Interviewer: What is the target, and where does the binder sit?

Designer: It is the large ribosomal subunit protein bL21c from Pelagomonadales. The binder, a nanobody, is modelled against a surface of strands and adjoining loops. All structures and binding effects here are computed predictions, not experimental findings.

Interviewer: These are the sequences, numbered consecutively rather than by an antibody scheme.

Target: MKYAVIEIGGKQLLVEEGKYYATNRLPHKAGSSLSLQRILLCNDKGRRLVGHPYIENLESVEIKATVLEHFKDSKITVFKMKPKKKTRWTKGHRQAQTRIMIDKIETKPN

Starting binder: QVQLQESGGGLVQPGGSLRLSCAASGTISDRRSQGWYRQAPGKERELVASINSYDRPYYAESVEGRFTISRDNVKNTLYLQMNSLKPEDTAMYYCRDYYDDSWGQGTQVTVSS

Predicted structure:
Amino acid sequence: MKYAVIEIGGKQLLVEEGKYYATNRLPHKAGSSLSLQRILLCNDKGRRLVGHPYIENLESVEIKATVLEHFKDSKITVFKMKPKKKTRWTKGHRQAQTRIMIDKIETKPN
Amino acid sequence: QVQLQESGGGLVQPGGSLRLSCAASGTISDRRSQGWYRQAPGKERELVASINSYDRPYYAESVEGRFTISRDNVKNTLYLQMNSLKPEDTAMYYCRDYYDDSWGQGTQVTVSS
């Protein structure tokens, strides 16, 4: 199993190779390929690298992601019949988000 | 490095259909995620559809329900079935292999009366 813990968009994510994830809006254009630099942990089929807090030997690990799209999260807060002030607080506040795909998680034994 | 070759573009009337193909050759990764992008004149290249290494598709909102991404892993060929085509689908269409960050040279799709 290939997985890693990364920090991106101000969030820590547990990611697997070939899966989609969402994080806070990133500055990169849709379609951009990213080589992830802030990696806390990487497990490549039992070969485990652990950072303190980040893996410093970035030649030993490659994690690539692609920015798929930017979007705004539509947040609808549903409460039992107490609509007033909560409606105003949640109105219009949509989190800017970025969807990414994890293209590659690889380690090099040396 | 993978090499990618698109085909299947052409001229079609609104409401028509086309199927694009993208043949892959060279060094092919066993953990492949691939996608289709398009670029109209004067516009930036945009995502049309992706398929990840688990065969799970992701579609741009503008094409969802009309386009279908698929692939044949035996033939190493990626497909885009385009139905209910509209003039705004007119663009150069590119395939992409995410693992190698490789692009094809594109195939033109023109939707016009």

Does p.Ser33Asn, in the binder's CDR1 loop, weaken the interaction?

Designer: Yes, it is predicted to. Asparagine rests against target Met101 as serine does, adding no hydrogen bond. Meanwhile, binder Arg31 comes near target Lys2, and their positive charges may repel. The start remains the incumbent, the best design so far, on which each new design is built.

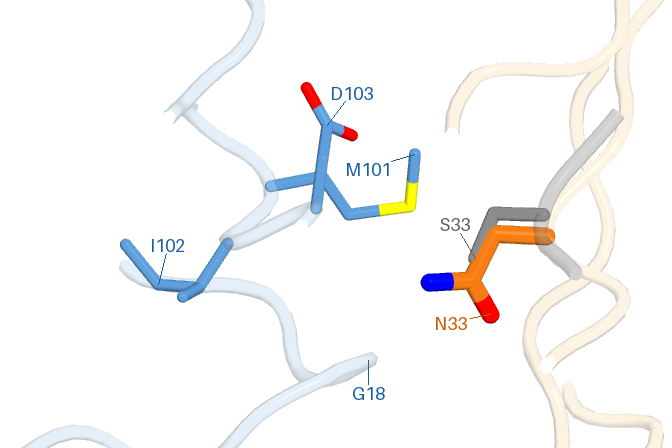
Binder p.Ser33Asn, old side chain gray and new orange, with target Gly18, Met101, Ile102 and Asp103 in blue. Dashes in these pictures mark polar contacts in a single prediction; some don't hold up in repeat predictions, and the text doesn't count them.

Interviewer: Compare p.Tyr98Leu, in CDR3, with the incumbent: which binds more tightly?

Designer: The incumbent, by a large predicted margin. Tyrosine lies against target Thr66, Leu68, Met101 and Asp103, and its backbone hydrogen-bonds to target Lys64. Leucine keeps only Thr66 and Asp103, which suggests it cannot cover this patch as a broad ring does.

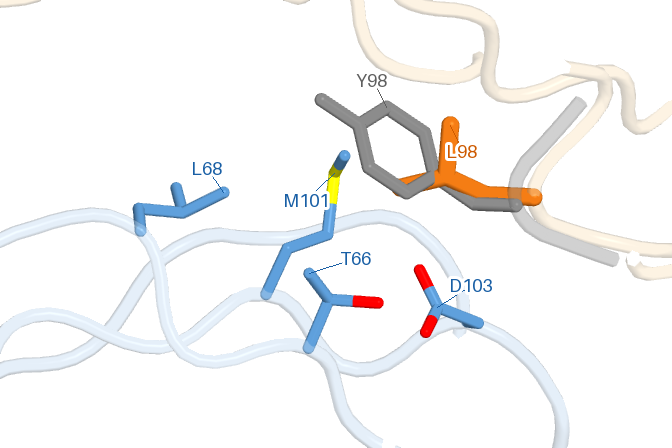
Binder p.Tyr98Leu with target Thr66, Leu68, Met101 and Asp103.

Interviewer: Does p.Arg56Phe, in CDR2, make this a weaker binder?

Designer: Yes, far weaker in the prediction. The arginine's backbone hydrogen-bonds to target Tyr20, whereas the variant cannot be placed reliably. A rigid ring may fit poorly here, though a backbone contact alone does not explain the loss.

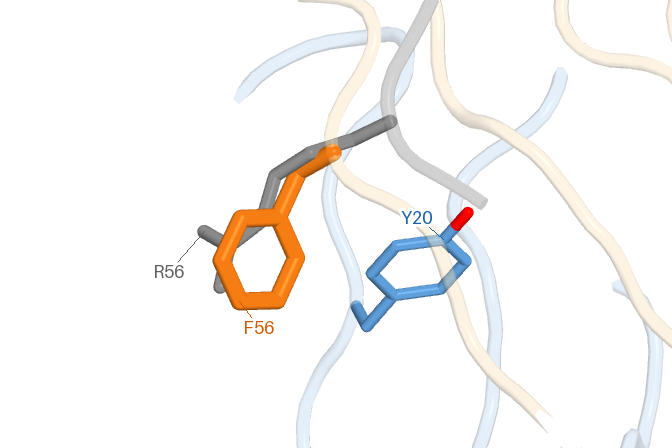
Binder p.Arg56Phe with target Tyr20.

Interviewer: Is p.Asn52Tyr in CDR2, together with p.Tyr98Lys, likely to hurt the interaction?

Designer: Yes, it is expected to hurt badly, leaving no dependable binding arrangement. Binder Asn52 ordinarily touches target Gly18 and Tyr20 and bonds to the Gly18 backbone. Added bulk there or a charge replacing the ring at 98 could be responsible.

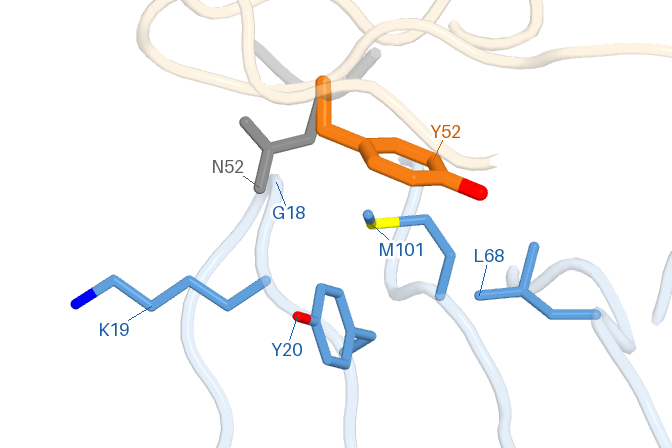
Binder p.Asn52Tyr with target Gly18, Lys19 and Tyr20.

Interviewer: Does p.Tyr58Phe, in CDR2, weaken the interaction?

Designer: No, the predicted interaction tightens. Tyrosine touches target Tyr20 and hydrogen-bonds to Glu69 and Arg99. Without the hydroxyl, the ring settles against target Leu68 and Glu69, perhaps a better nonpolar fit. Binder Tyr37 gains a bond to the backbone of target Gly31, while binder Arg96 switches from that backbone to target Ser33. This becomes the incumbent.

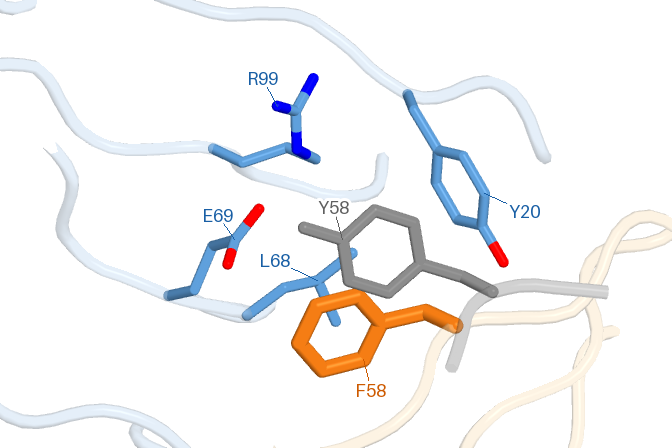
Binder p.Tyr58Phe with target Tyr20, Leu68, Glu69 and Arg99.

Interviewer: Which binds more tightly, the CDR3 variant p.Tyr99Gln or the incumbent?

Designer: The incumbent is predicted to, by far. Its Tyr99 hydrogen-bonds to target Lys2 and Glu106, touches Glu17 and Lys104, and bonds to Lys104 through its own backbone. Glutamine only grazes target Asp103, apparently lacking the ring's reach and surface. The salt bridge from binder Glu44 to target Lys29 also disappears.

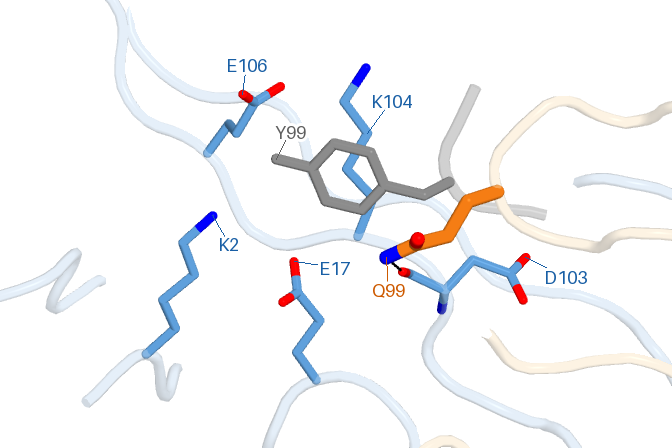
Binder p.Tyr99Gln with target Lys2, Glu17, Asp103, Lys104 and Glu106.

Interviewer: Do p.Ser53Leu in CDR2 and p.Tyr98Asn together make a weaker binder?

Designer: Yes, weaker as modelled. Leucine leans on target Glu17, which serine only brushes. Asparagine hydrogen-bonds to target Asp103, but both it and binder Ser33 lose touch with target Met101. Uncovering that methionine may outweigh the gains, although neither mutation is isolated.

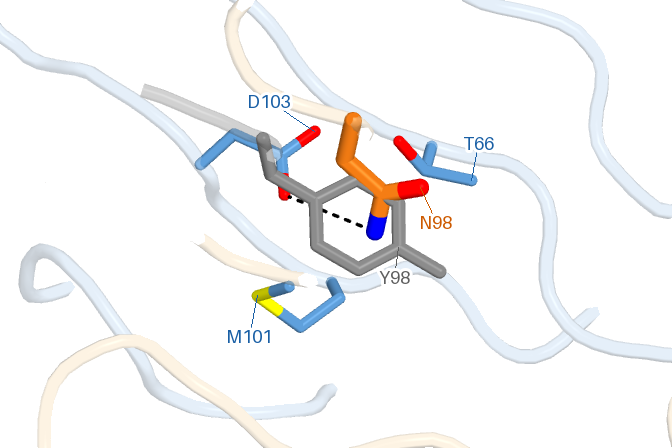
Binder p.Tyr98Asn with target Thr66, Met101 and Asp103.

Interviewer: Is p.Tyr98Arg likely to hurt the interaction?

Designer: Yes, the predicted damage is large. Arginine could in principle pair with target Asp103, but no trustworthy placement emerges. The tyrosine also covers target Thr66 and Met101, which probably suit a flexible, charged side chain poorly.

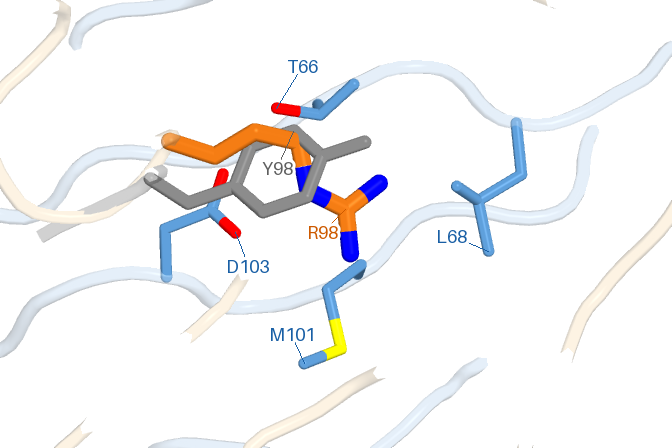
Binder p.Tyr98Arg with target Thr66, Leu68, Met101 and Asp103.

Interviewer: Does the CDR3 pair p.Arg96Asn and p.Tyr98Asp weaken the interaction?

Designer: Yes, greatly in the prediction, and the new contacts are uncertain. Asparagine may be too short for the arginine's bond to target Ser33, while aspartate would replace a ring with negative charge beside target Asp103. Their effects cannot be separated.

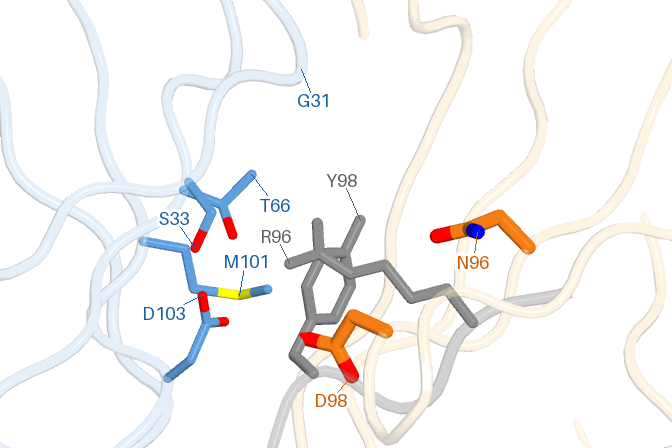
Binder p.Arg96Asn and p.Tyr98Asp with target Gly31, Ser33, Thr66, Met101 and Asp103.

Interviewer: Compare p.Tyr98Phe with the incumbent: which binds more tightly?

Designer: The variant is predicted to. Phenylalanine keeps the contacts with target Thr66, Met101 and Asp103, so the hydroxyl seems dispensable, and removing it may make the ring easier to bury. Binder Leu47 gains contact with target Gly31, though binder Tyr99 loses its backbone bond to target Lys104. Phe98 joins Phe58 in the incumbent.

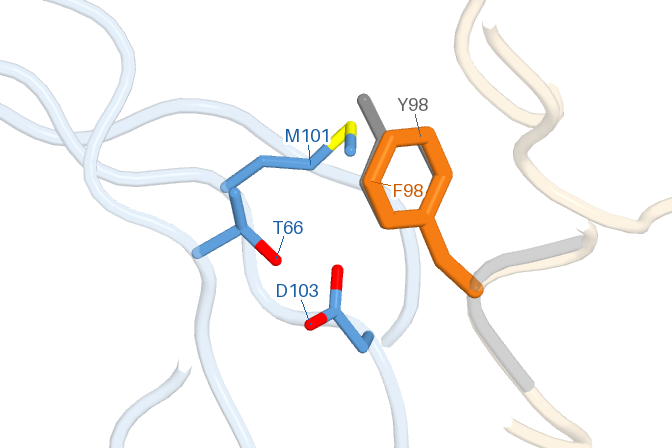
Binder p.Tyr98Phe with target Thr66, Met101 and Asp103.

Interviewer: Does p.Phe98His make this a weaker binder?

Designer: Yes, computed binding is much weaker. Histidine keeps target Met101 and hydrogen-bonds to Asp103, but loses Thr66. Target Gly31 also loses its bond to binder Tyr37 and its contact with binder Leu47. A smaller, polar ring seems a poor substitute, even with a new hydrogen bond.

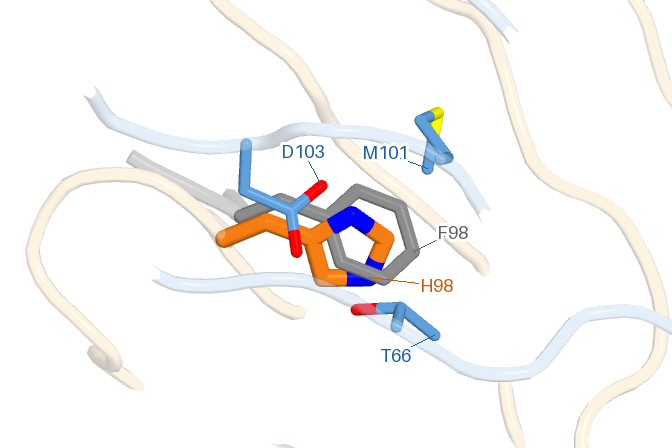
Binder p.Phe98His with target Thr66, Met101 and Asp103.

Interviewer: Are p.Pro57Asp in CDR2 and p.Asp101Tyr in CDR3 likely to hurt when combined?

Designer: Yes, they are expected to hurt severely. Either residue at 57 only skims target Tyr20. The new tyrosine lies against target Ser33 and Lys64, where aspartate hardly reaches Lys64, but binder Tyr99 loses target Lys2 and Glu17. Either mutation might disturb its loop's shape.

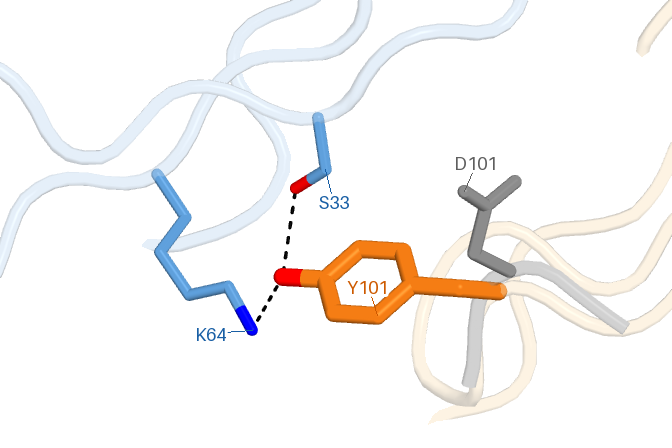
Binder p.Asp101Tyr with target Ser33 and Lys64, the old binder overlaid on the new pose.

Interviewer: Does combining p.Ser33Asn with p.Asn52Ser weaken the interaction?

Designer: No, the modelled interaction tightens. Binder Asn33 keeps the contact with target Met101 and adds hydrogen bonds to Asp103 and the Ile102 backbone. Binder Ser52 gives up the bond to target Gly18 and most contact with Tyr20. Shrinking 52 may let Asn33 settle better than it does alone, but the incumbent has also changed since then. Both mutations carry forward.

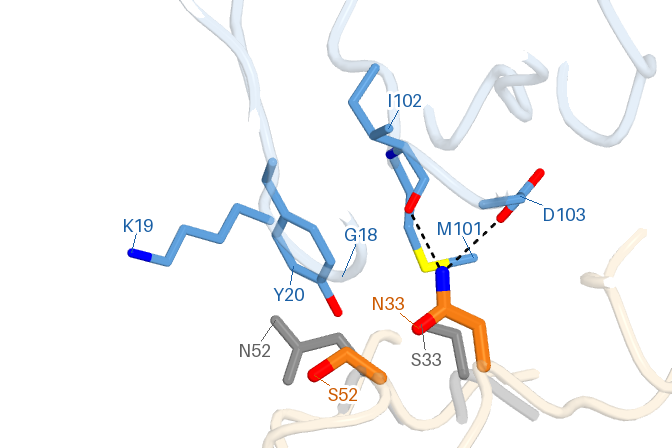
Binder p.Ser33Asn and p.Asn52Ser with target Gly18, Tyr20, Met101, Ile102 and Asp103.

Interviewer: Which binds more tightly, the CDR2 variant p.Asp55Gly or the incumbent?

Designer: Neither; their predictions look about equivalent. Neither aspartate nor glycine makes lasting contact with the target, which probably explains the tolerance. The incumbent keeps Asp55.

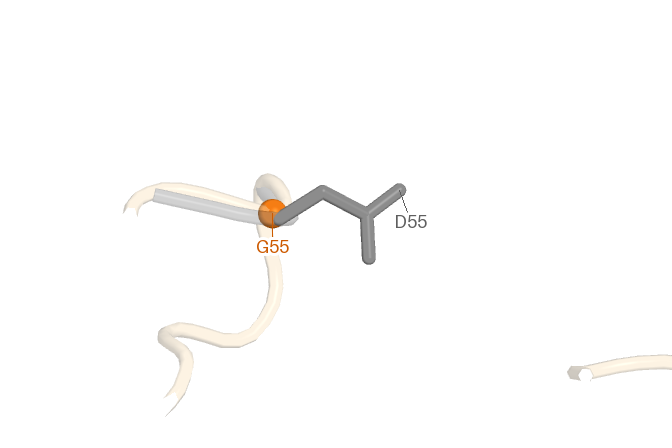
Binder p.Asp55Gly, with no target residue near enough to draw.

Interviewer: Does p.Arg56Met make this a weaker binder?

Designer: No, predicted binding is essentially unchanged. Both residues lie along target Tyr20 and bond to it through their backbone. Given the phenylalanine result, a long, flexible chain seems to matter more than charge. The incumbent keeps Arg56.

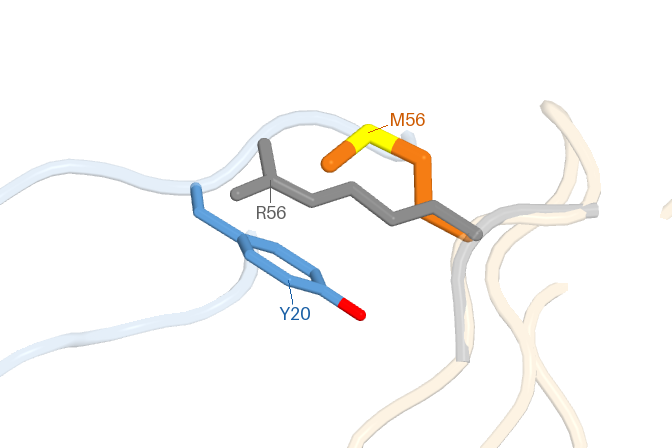
Binder p.Arg56Met with target Tyr20.

Interviewer: Is p.Phe98Leu likely to hurt the interaction?

Designer: Yes, a large loss is predicted. Leucine retains target Asp103 but lets go of Thr66 and Met101. Being hydrophobic is apparently insufficient without the ring's size and flat shape.

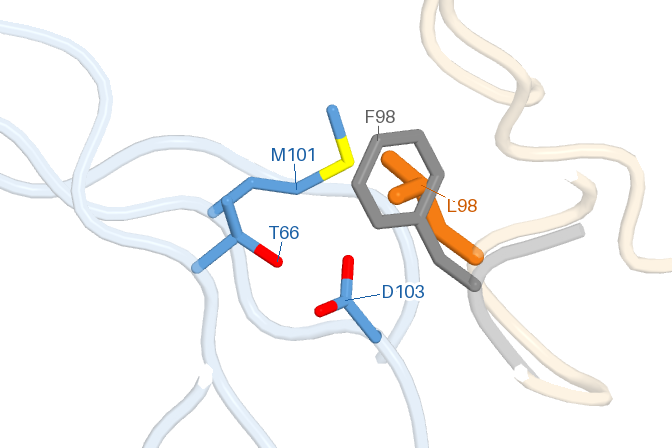
Binder p.Phe98Leu with target Thr66, Met101 and Asp103.

Interviewer: Do p.Arg56Gly and p.Phe58Tyr together weaken the interaction?

Designer: Yes, sharply in the prediction. Glycine keeps the backbone bond to target Tyr20 but has no side chain to lay against it. Tyrosine keeps target Leu68 and Glu69 and adds a bond to the Leu68 backbone. Binder Asn33 trades its bonds to target Ile102 and Asp103 for one to Gly18. That rearrangement may be costly, and either mutation could cause it.

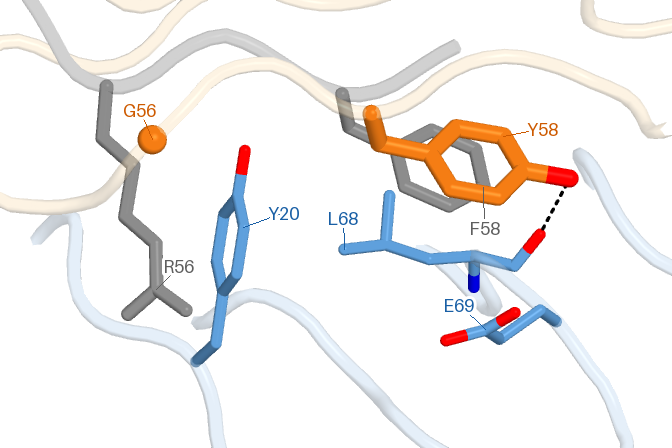
Binder p.Arg56Gly and p.Phe58Tyr with target Tyr20, Leu68 and Glu69.

Interviewer: Compare p.Tyr99Pro with the incumbent: which binds more tightly?

Designer: The incumbent does, as modelled. Its tyrosine bonds to target Lys2 and Glu106, rests on Lys104, and bonds through its backbone to Lys64. Proline holds no persistent contact, and the binder sits differently, plausibly because proline lacks the aromatic ring, hydroxyl and backbone amide hydrogen.

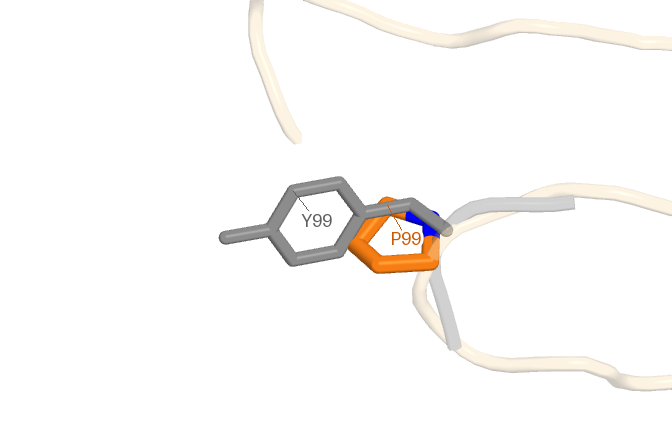
Binder p.Tyr99Pro, the old binder overlaid on the new pose, with no target residue near enough to draw.

Interviewer: Does p.Asp101Thr make this a weaker binder?

Designer: Yes, it is predicted to be far weaker, with no reliable placement. The aspartate only brushes target Lys64, so direct contacts do not explain this. It may support the shape of CDR3.

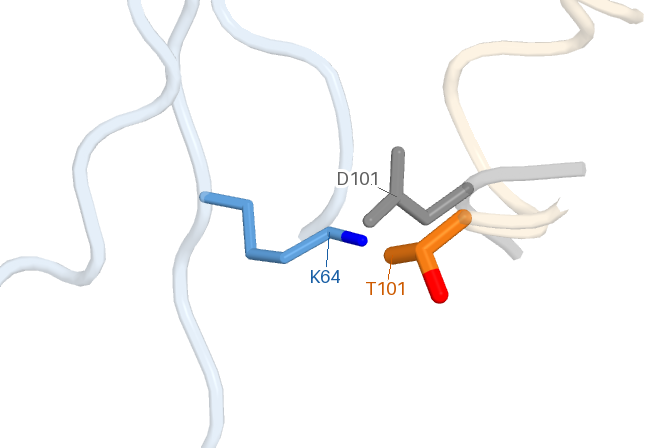
Binder p.Asp101Thr with target Lys64, the variant overlaid on the earlier design's pose.

Interviewer: Which design is best overall?

Designer: The one carrying p.Ser33Asn, p.Asn52Ser, p.Tyr58Phe and p.Tyr98Phe. It is predicted to bind far better than the start, with a confidently modelled interface.

Its sequence is: QVQLQESGGGLVQPGGSLRLSCAASGTISDRRNQGWYRQAPGKERELVASISSYDRPFYAESVEGRFTISRDNVKNTLYLQMNSLKPEDTAMYYCRDFYDDSWGQGTQVTVSS

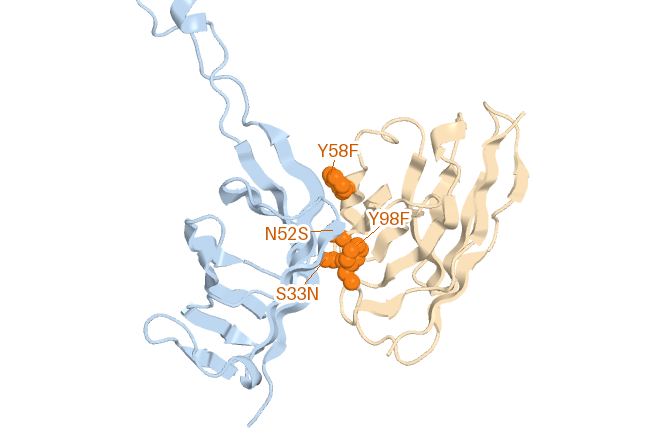
The whole final complex, target pale blue and binder pale orange, with side chains that differ from the start as orange spheres.

Interviewer: What does this target want from a binder?

Designer: The predictions favor phenylalanine at binder 98, covering target Thr66, Met101 and Asp103, and at binder 58, against target Leu68 and Glu69. At binder 99 they favor tyrosine, which reaches target Lys2 and Glu106. Binder Asn33, bonding to target Ile102 and Asp103, is favored when accompanied by binder Ser52. Binder 56 suits a long, flexible chain along target Tyr20.

Around these, the favored design keeps framework Tyr37 and Leu47 on target Gly31, framework Glu44 paired with target Lys29, and binder Arg96 bonded to target Ser33. The predictions argue against leucine or small polar or charged residues at binder 98, phenylalanine at 56, glutamine or proline at 99, and assuming that binder Asp101 is expendable because it makes so little contact.